Designing a nanobody against the bacterial toxin RelG

Target, RelG: MAQTPYHVKIAPAAQRHIRALPAKNQKTIIKLIEALAINPRPPGVTKIEGMTGLYSEDVNHHRLIYKVEEQEVLLLMVK

Starting nanobody: QVKLQESGGGLVQPGESLTLSCAVSVRLDRFSRLGWYRQAPGKQREMVASIPLEVLEEYLDSVKGRFTVSRDNTKNTVKLQMNSLKPEDTAIYYCNAARPIPGGHEDYWGQGTQVTVSS

Predicted complex (target, then binder):
Amino acid sequence: MAQTPYHVKIAPAAQRHIRALPAKNQKTIIKLIEALAINPRPPGVTKIEGMTGLYSEDVNHHRLIYKVEEQEVLLLMVK
Amino acid sequence: QVKLQESGGGLVQPGESLTLSCAVSVRLDRFSRLGWYRQAPGKQREMVASIPLEVLEEYLDSVKGRFTVSRDNTKNTVKLQMNSLKPEDTAIYYCNAARPIPGGHEDYWGQGTQVTVSS
């Protein structure tokens, strides 16, 4: 069954990280974030201890740090 | 049901400005991409300006520096400020919203608003 998409928000620090990437990488990161809106807990995601709803996802040579709440994914960092 | 309604089109002289507005019937944060496309007679629809994830702004090369896209999350509107208009900007302008779905995007379109720049 298709999952209900989450609302995506990008924290100011993550916005700066994305804007600093080359244009090709920016397009890749946009697609990765859109995928998290469909499924915010993909296989192999790391749940970060000490804080509810905080995850780390390593994909395509990038690390995404984000928080998942009821109907929202908040992207906190892109490394 | 998602509805998009454009306004602000019209007939102008070269060098003049127009502001297009798009009223969206739902919250804008439901969409990962918002923007404007245009279609001139006999041509394919082309992207003019886009706001992926509120973090980037993308523009067609021929409009960079003249057009500015923006969104107002409080009023659920998307705007296109068009300055220094040229006859080649004549087209029907469409508001577009897209949300991610498995396998692609679901696109929503307005009915379009005509912009005519006299030659």

The site lay across a strand and neighboring helices of RelG, where hydrophobic V8, I18, I30, I33 and I38 sat among polar residues such as R19 and E34. The nanobody's CDR2 loop covered the region around target I30, while CDR1 and CDR3 met at target E34. All structures and binding outcomes here were computed, not measured. Numbering is sequential along each chain and follows no antibody scheme. Each step edited the best design so far, called the incumbent.

Step 1 changed R to H at position 33, V to E at 55 and I to Y at 101. The complex was predicted to be far less stable. No reliable pose emerged, but the edits plausibly cost R33's salt bridge to target E34 and put a charge where V55 had rested against target Q15, I18 and R19.

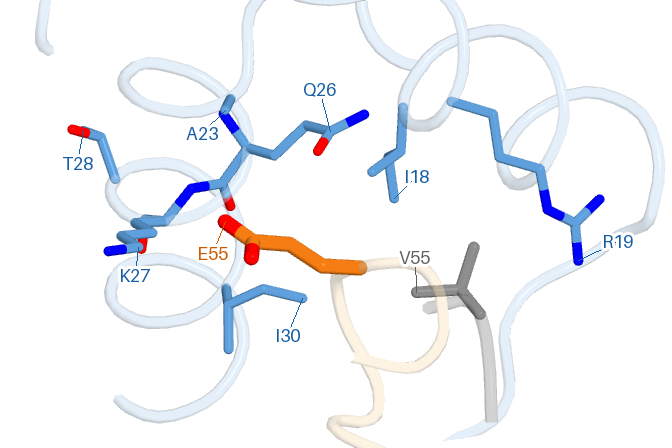
V to E at 55, overlaid on the incumbent's pose near target I18 and R19, with the old side chain gray, the new one orange and target residues blue. Each close-up shows one of several predicted models, with close polar atoms joined by dashes; the discussion ignores those that don't recur across predictions.

Step 2 changed P to Y at position 52 and V to F at 55, both in CDR2. This binder outperformed the incumbent in predicted binding, and both edits were kept. Y52 stayed against target I30. F55 retained valine's contacts, including a backbone hydrogen bond to target R19, and also reached target I10. Binder E58 gained a salt bridge to target K27, while R33 lost its own. The rings may have covered the hydrophobic surface more fully, though neither was tested alone.

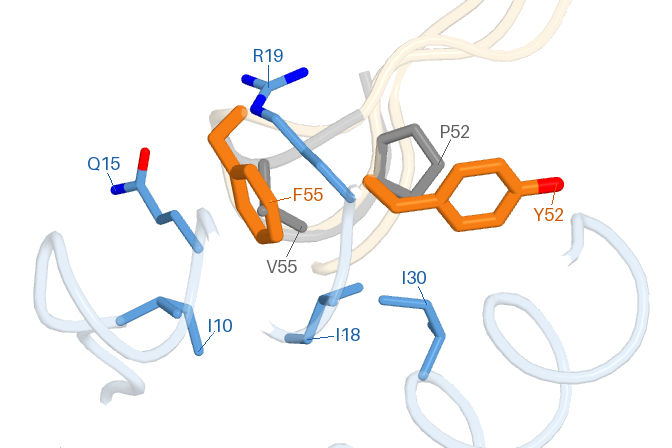
V to F at 55 and P to Y at 52, with target I10, Q15, I18, R19 and I30.

Step 3 changed R to N at position 30 and S to L at 32, in CDR1. The variant's modelled engagement with RelG faded sharply. N30 only grazed the target. L32 traded serine's hydrogen bond to target E34 for contact with target V8, and binder L53 slipped off target I30. These modest shifts did not clearly explain so large a drop.

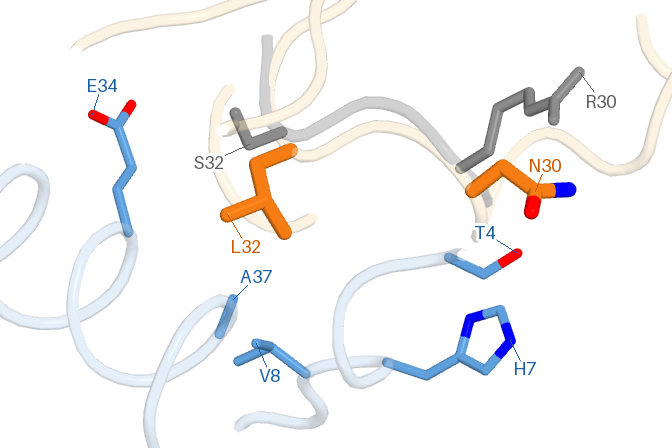
S to L at 32 and R to N at 30, with target T4, H7, V8 and E34.

Step 4 changed Y to L at position 52, F to Y at 55 and P to D at 102. Relative to the incumbent, this was predicted to strongly disfavor complex formation. The variant could not be placed with confidence. All three original residues had touched target isoleucines, so a smaller side chain, an added hydroxyl and a new charge may each have matched less well.

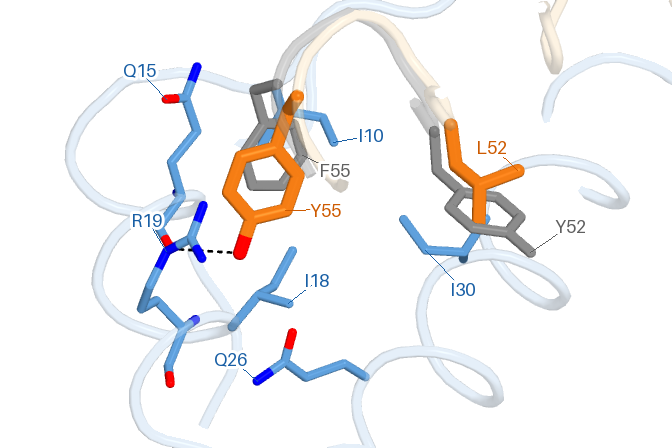
F to Y at 55 and Y to L at 52, with target I10, I18, R19 and I30.

Step 5 changed R to N at position 30, I to G at 101 and H to R at 105. For this binder, the edits helped predicted binding, and all were carried forward. None of the new residues made much contact. CDR3 gave up H105's hydrogen bond to target E34 and P102's packing against target I38, but binder R33 regained its salt bridge to E34, and E58 settled against target K27. Any benefit was probably indirect.

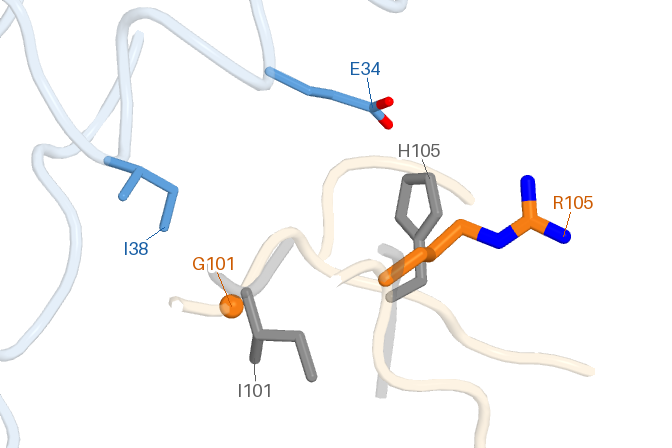
H to R at 105 and I to G at 101, with target E34 and I38.

Step 6 changed L to E at position 53 and E to Q at 54. The pair was predicted to weaken binding greatly. L53 had nestled among target I10, I30 and I33, whereas E53 kept only I10, and Q54 found no lasting partner. Binder S32 also let go of target E34. Burying a carboxylate among isoleucines is costly, which may explain the retreat.

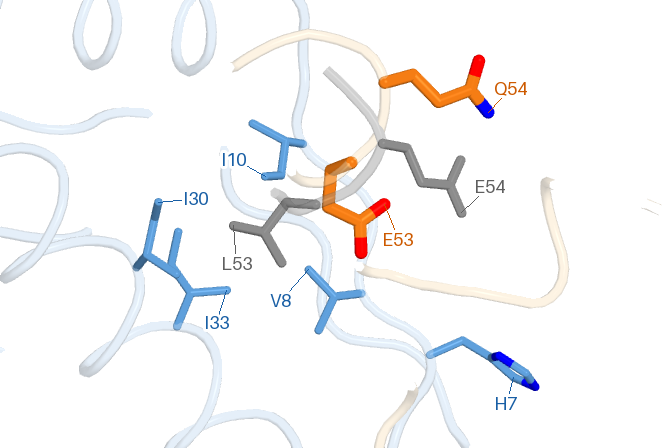
L to E at 53 and E to Q at 54, with target H7, I10, I30 and I33.

Step 7 changed Y to F at position 52 and L to Y at 56. Following these edits, the computed complex was much less stable. Y56 touched target Q26 and I30 as leucine had, but F52 shifted from target K27 toward I33 and E34. Binder S32 lost target E34, and L53 lost target I30, suggesting that the new rings disturbed their neighbors.

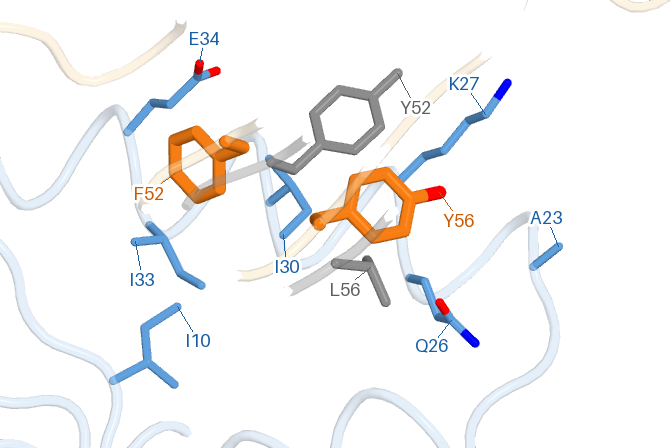
L to Y at 56 and Y to F at 52, with target Q26, K27, I30, I33 and E34.

Step 8 changed D to L at position 29, Y to I at 52 and F to W at 55. Predicted binding fell far short of the incumbent's. L29 still met target H7, and W55 covered the same residues as phenylalanine, with a hydrogen bond to target Q15 instead of R19. I52, however, hardly reached target I30, and both it and E58 lost target K27. A branched side chain may have been a poor substitute for tyrosine's long ring.

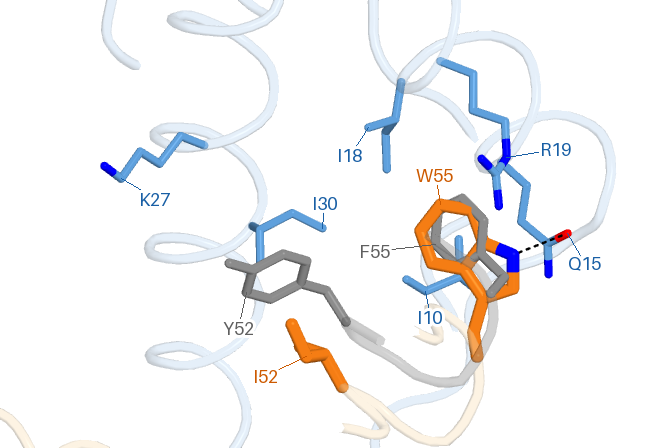
F to W at 55 and Y to I at 52, with target Q15, R19, K27 and I30.

Step 9 changed D to S at position 29, Y to T at 52 and L to A at 56. Engagement with RelG was expected to fall steeply. There was no dependable pose to inspect, but all three side chains shrank, presumably withdrawing packing from target H7, Q26, K27 and I30.

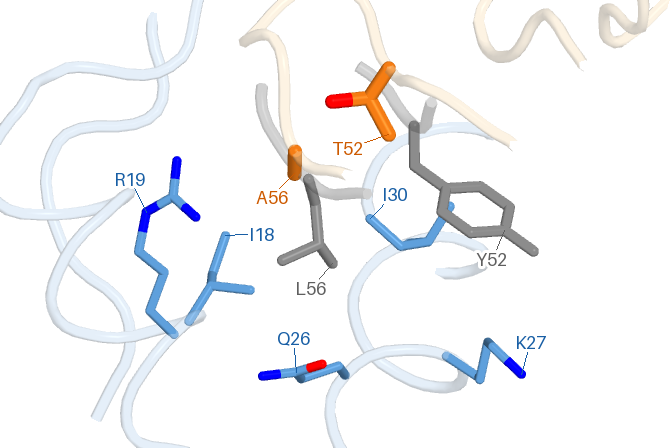
L to A at 56 and Y to T at 52, overlaid on the incumbent's pose near target Q26, K27 and I30.

Step 10 changed L to F at position 53, F to S at 55 and P to A at 102. In the prediction, this heavily disfavored complex formation. F53 spread onto target V8 and E34, and A102 made no steady contact. S55 kept the backbone bond to target R19 but none of the ring's packing. Binder L56 left target Q26 and I30 for the vacated patch, apparently filling one gap by opening another.

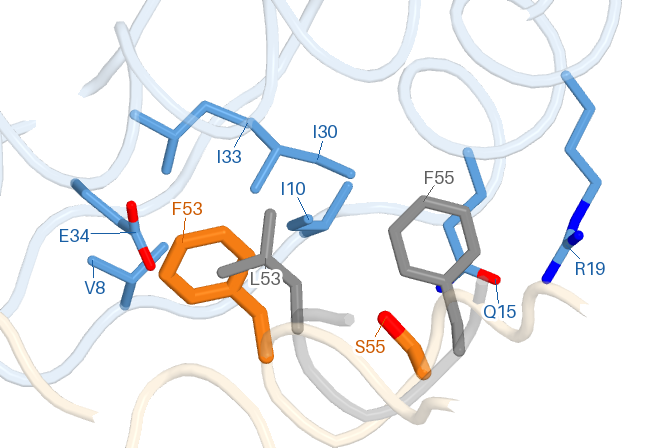
L to F at 53 and F to S at 55, with target V8, I10, R19, I30 and E34.

Step 11 changed L to Q at position 53, E to Q at 58 and P to L at 100. These edits hindered modelled binding. Q53 hydrogen-bonded to the backbone of target V8 but left I30 and I33. Neutral Q58 touched target K27 without a salt bridge, and L100 exchanged target I38 for P5. The new contacts seemingly did not repay the lost packing and charge pairing.

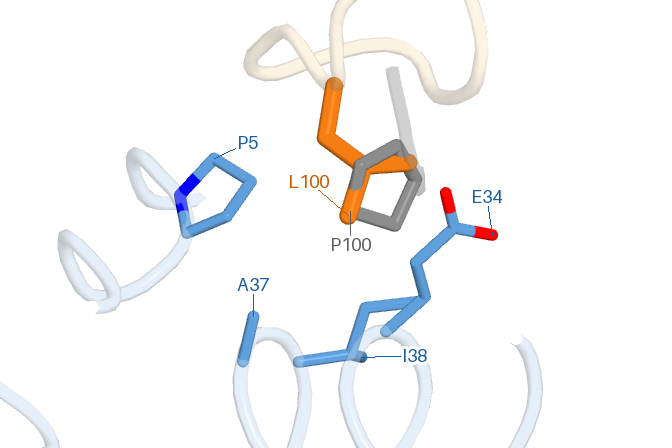
P to L at 100, with target P5, E34, A37 and I38.

Step 12 changed S to L at position 32, E to F at 54 and P to N at 102. The set was predicted to strengthen binding, and the variant became the incumbent. Where E54 had merely brushed target H7, F54 lay against V8 and I10 on the target strand. L32 also reached V8, and N102 hydrogen-bonded to the backbone of target Q3. Binder L53 and F55 ceded target I10, and F55 lost its backbone bond. Better hydrophobic cover of the strand may have outweighed those losses. L32 had also appeared in step 3, a reminder that a group's outcome is no verdict on each member.

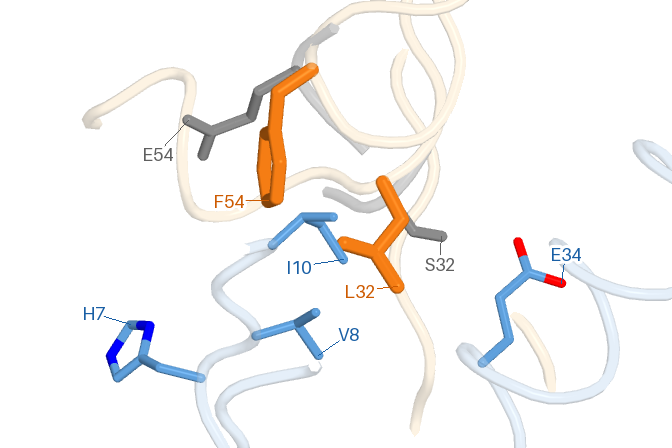
S to L at 32 and E to F at 54, with target H7, V8, I10 and E34.

Step 13 changed Y to F at position 52, F to M at 55 and L to T at 56. The resulting complex was computed to be far less stable. Its pose was uncertain, but losing a hydroxyl, a ring and some hydrophobic bulk together may have loosened CDR2 around target I18, Q26 and K27.

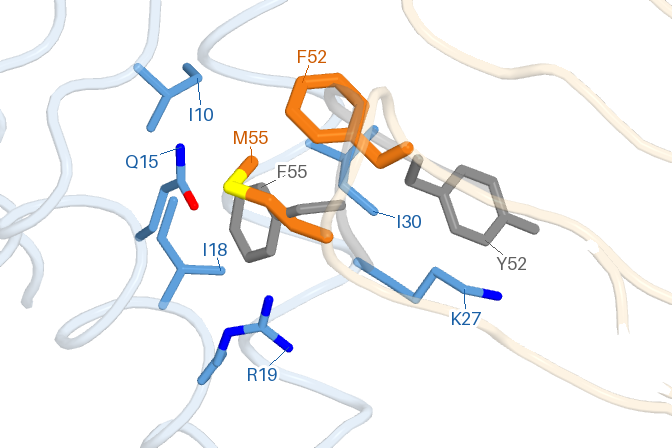
F to M at 55 and Y to F at 52, overlaid on the incumbent's pose near target I18, R19, K27 and I30.

Step 14 changed Y to G at position 52, L to M at 56 and R to P at 105. This binder badly underperformed the incumbent in predicted binding. Again no trustworthy pose emerged. Glycine removed the ring that had met target K27 and I30, a plausible cause, although methionine may have fitted poorly and proline may have distorted CDR3.

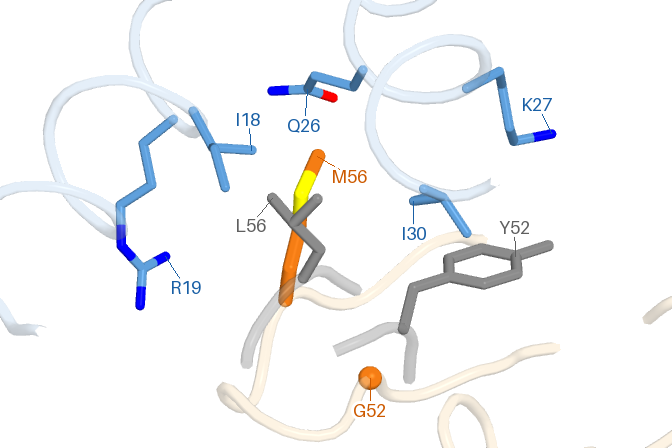
L to M at 56 and Y to G at 52, overlaid on the incumbent's pose near target I18, Q26, K27 and I30.

Step 15 changed L to N at position 32, L to F at 53 and F to H at 55. The variant's predicted engagement dropped markedly. Its placement was unresolved. More polar residues at 32 and 55 probably suited target V8 and I18 less well, and F53 may have fitted target I30 and I33 less neatly than leucine.

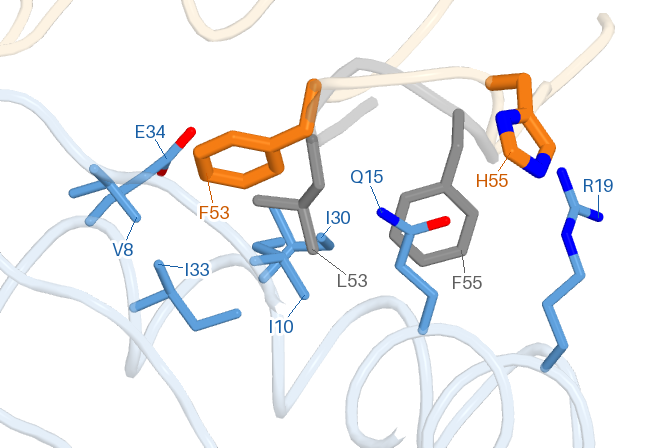
L to F at 53 and F to H at 55, with target Q15, R19, I30 and I33.

Step 16 changed P to Q at position 100, N to F at 102 and R to H at 105, all in CDR3. Relative to the incumbent, complex formation was predicted to be strongly disfavored. F102 lay across target Q3, T4, P5 and I38 but lacked asparagine's hydrogen bond. Q100 lost target A37, and binder R33 lost its salt bridge to target E34. Broader contact at the edge apparently could not compensate.

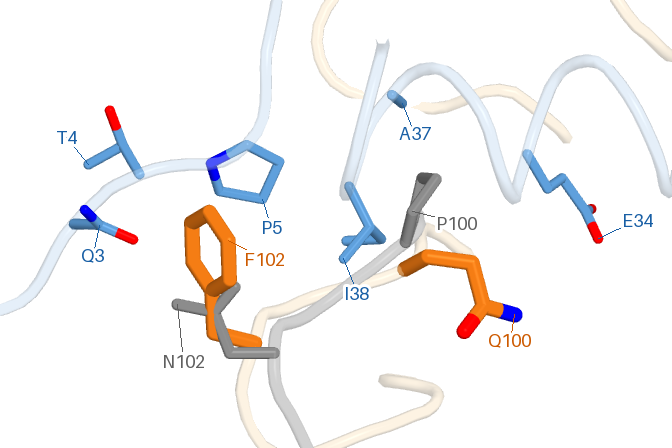
P to Q at 100 and N to F at 102, with target Q3, P5, E34, A37 and I38.

The best design overall came from step 12 and was predicted to bind far better than the start, with a confidently modelled interface. It carried Y52 and F55 from step 2, N30, G101 and R105 from step 5, and L32, F54 and N102 from step 12.

Final nanobody: QVKLQESGGGLVQPGESLTLSCAVSVRLDNFLRLGWYRQAPGKQREMVASIYLFFLEEYLDSVKGRFTVSRDNTKNTVKLQMNSLKPEDTAIYYCNAARPGNGGREDYWGQGTQVTVSS

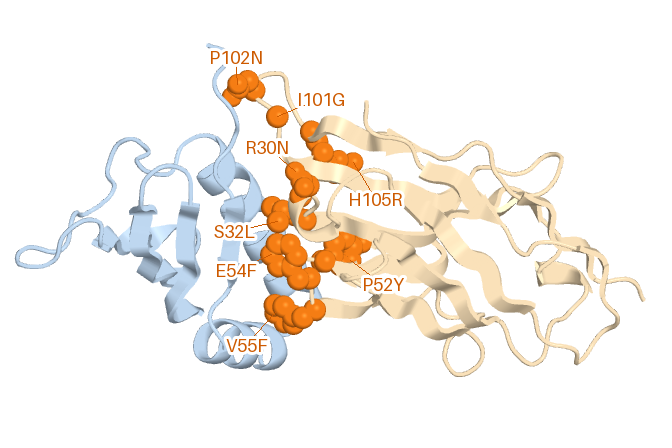
The final complex, with RelG pale blue, the nanobody pale orange and side chains that differ from the start as orange spheres.

Against RelG, the predictions favored a hydrophobic, largely aromatic CDR2. That meant tyrosine at 52 against target K27 and I30, leucine at 53 against I30 and I33, phenylalanine at 54 on V8 and I10, phenylalanine at 55 on Q15, I18 and R19, and leucine at 56 beside I18 and Q26. Binder L32 and P100 extended this packing. Around it, the favored design paired binder R33 with target E34, binder E58 with target K27, and binder N102 with the backbone of target Q3.

The predictions argued against polar or charged residues at 53 and 55 and smaller ones at 52 and 56. Even conservative replacements of Y52 or F55 appeared only in losing variants, and extra bulk at 53, 55 or 56 did no better. Because edits always came in groups, these preferences describe favored combinations more firmly than any single residue.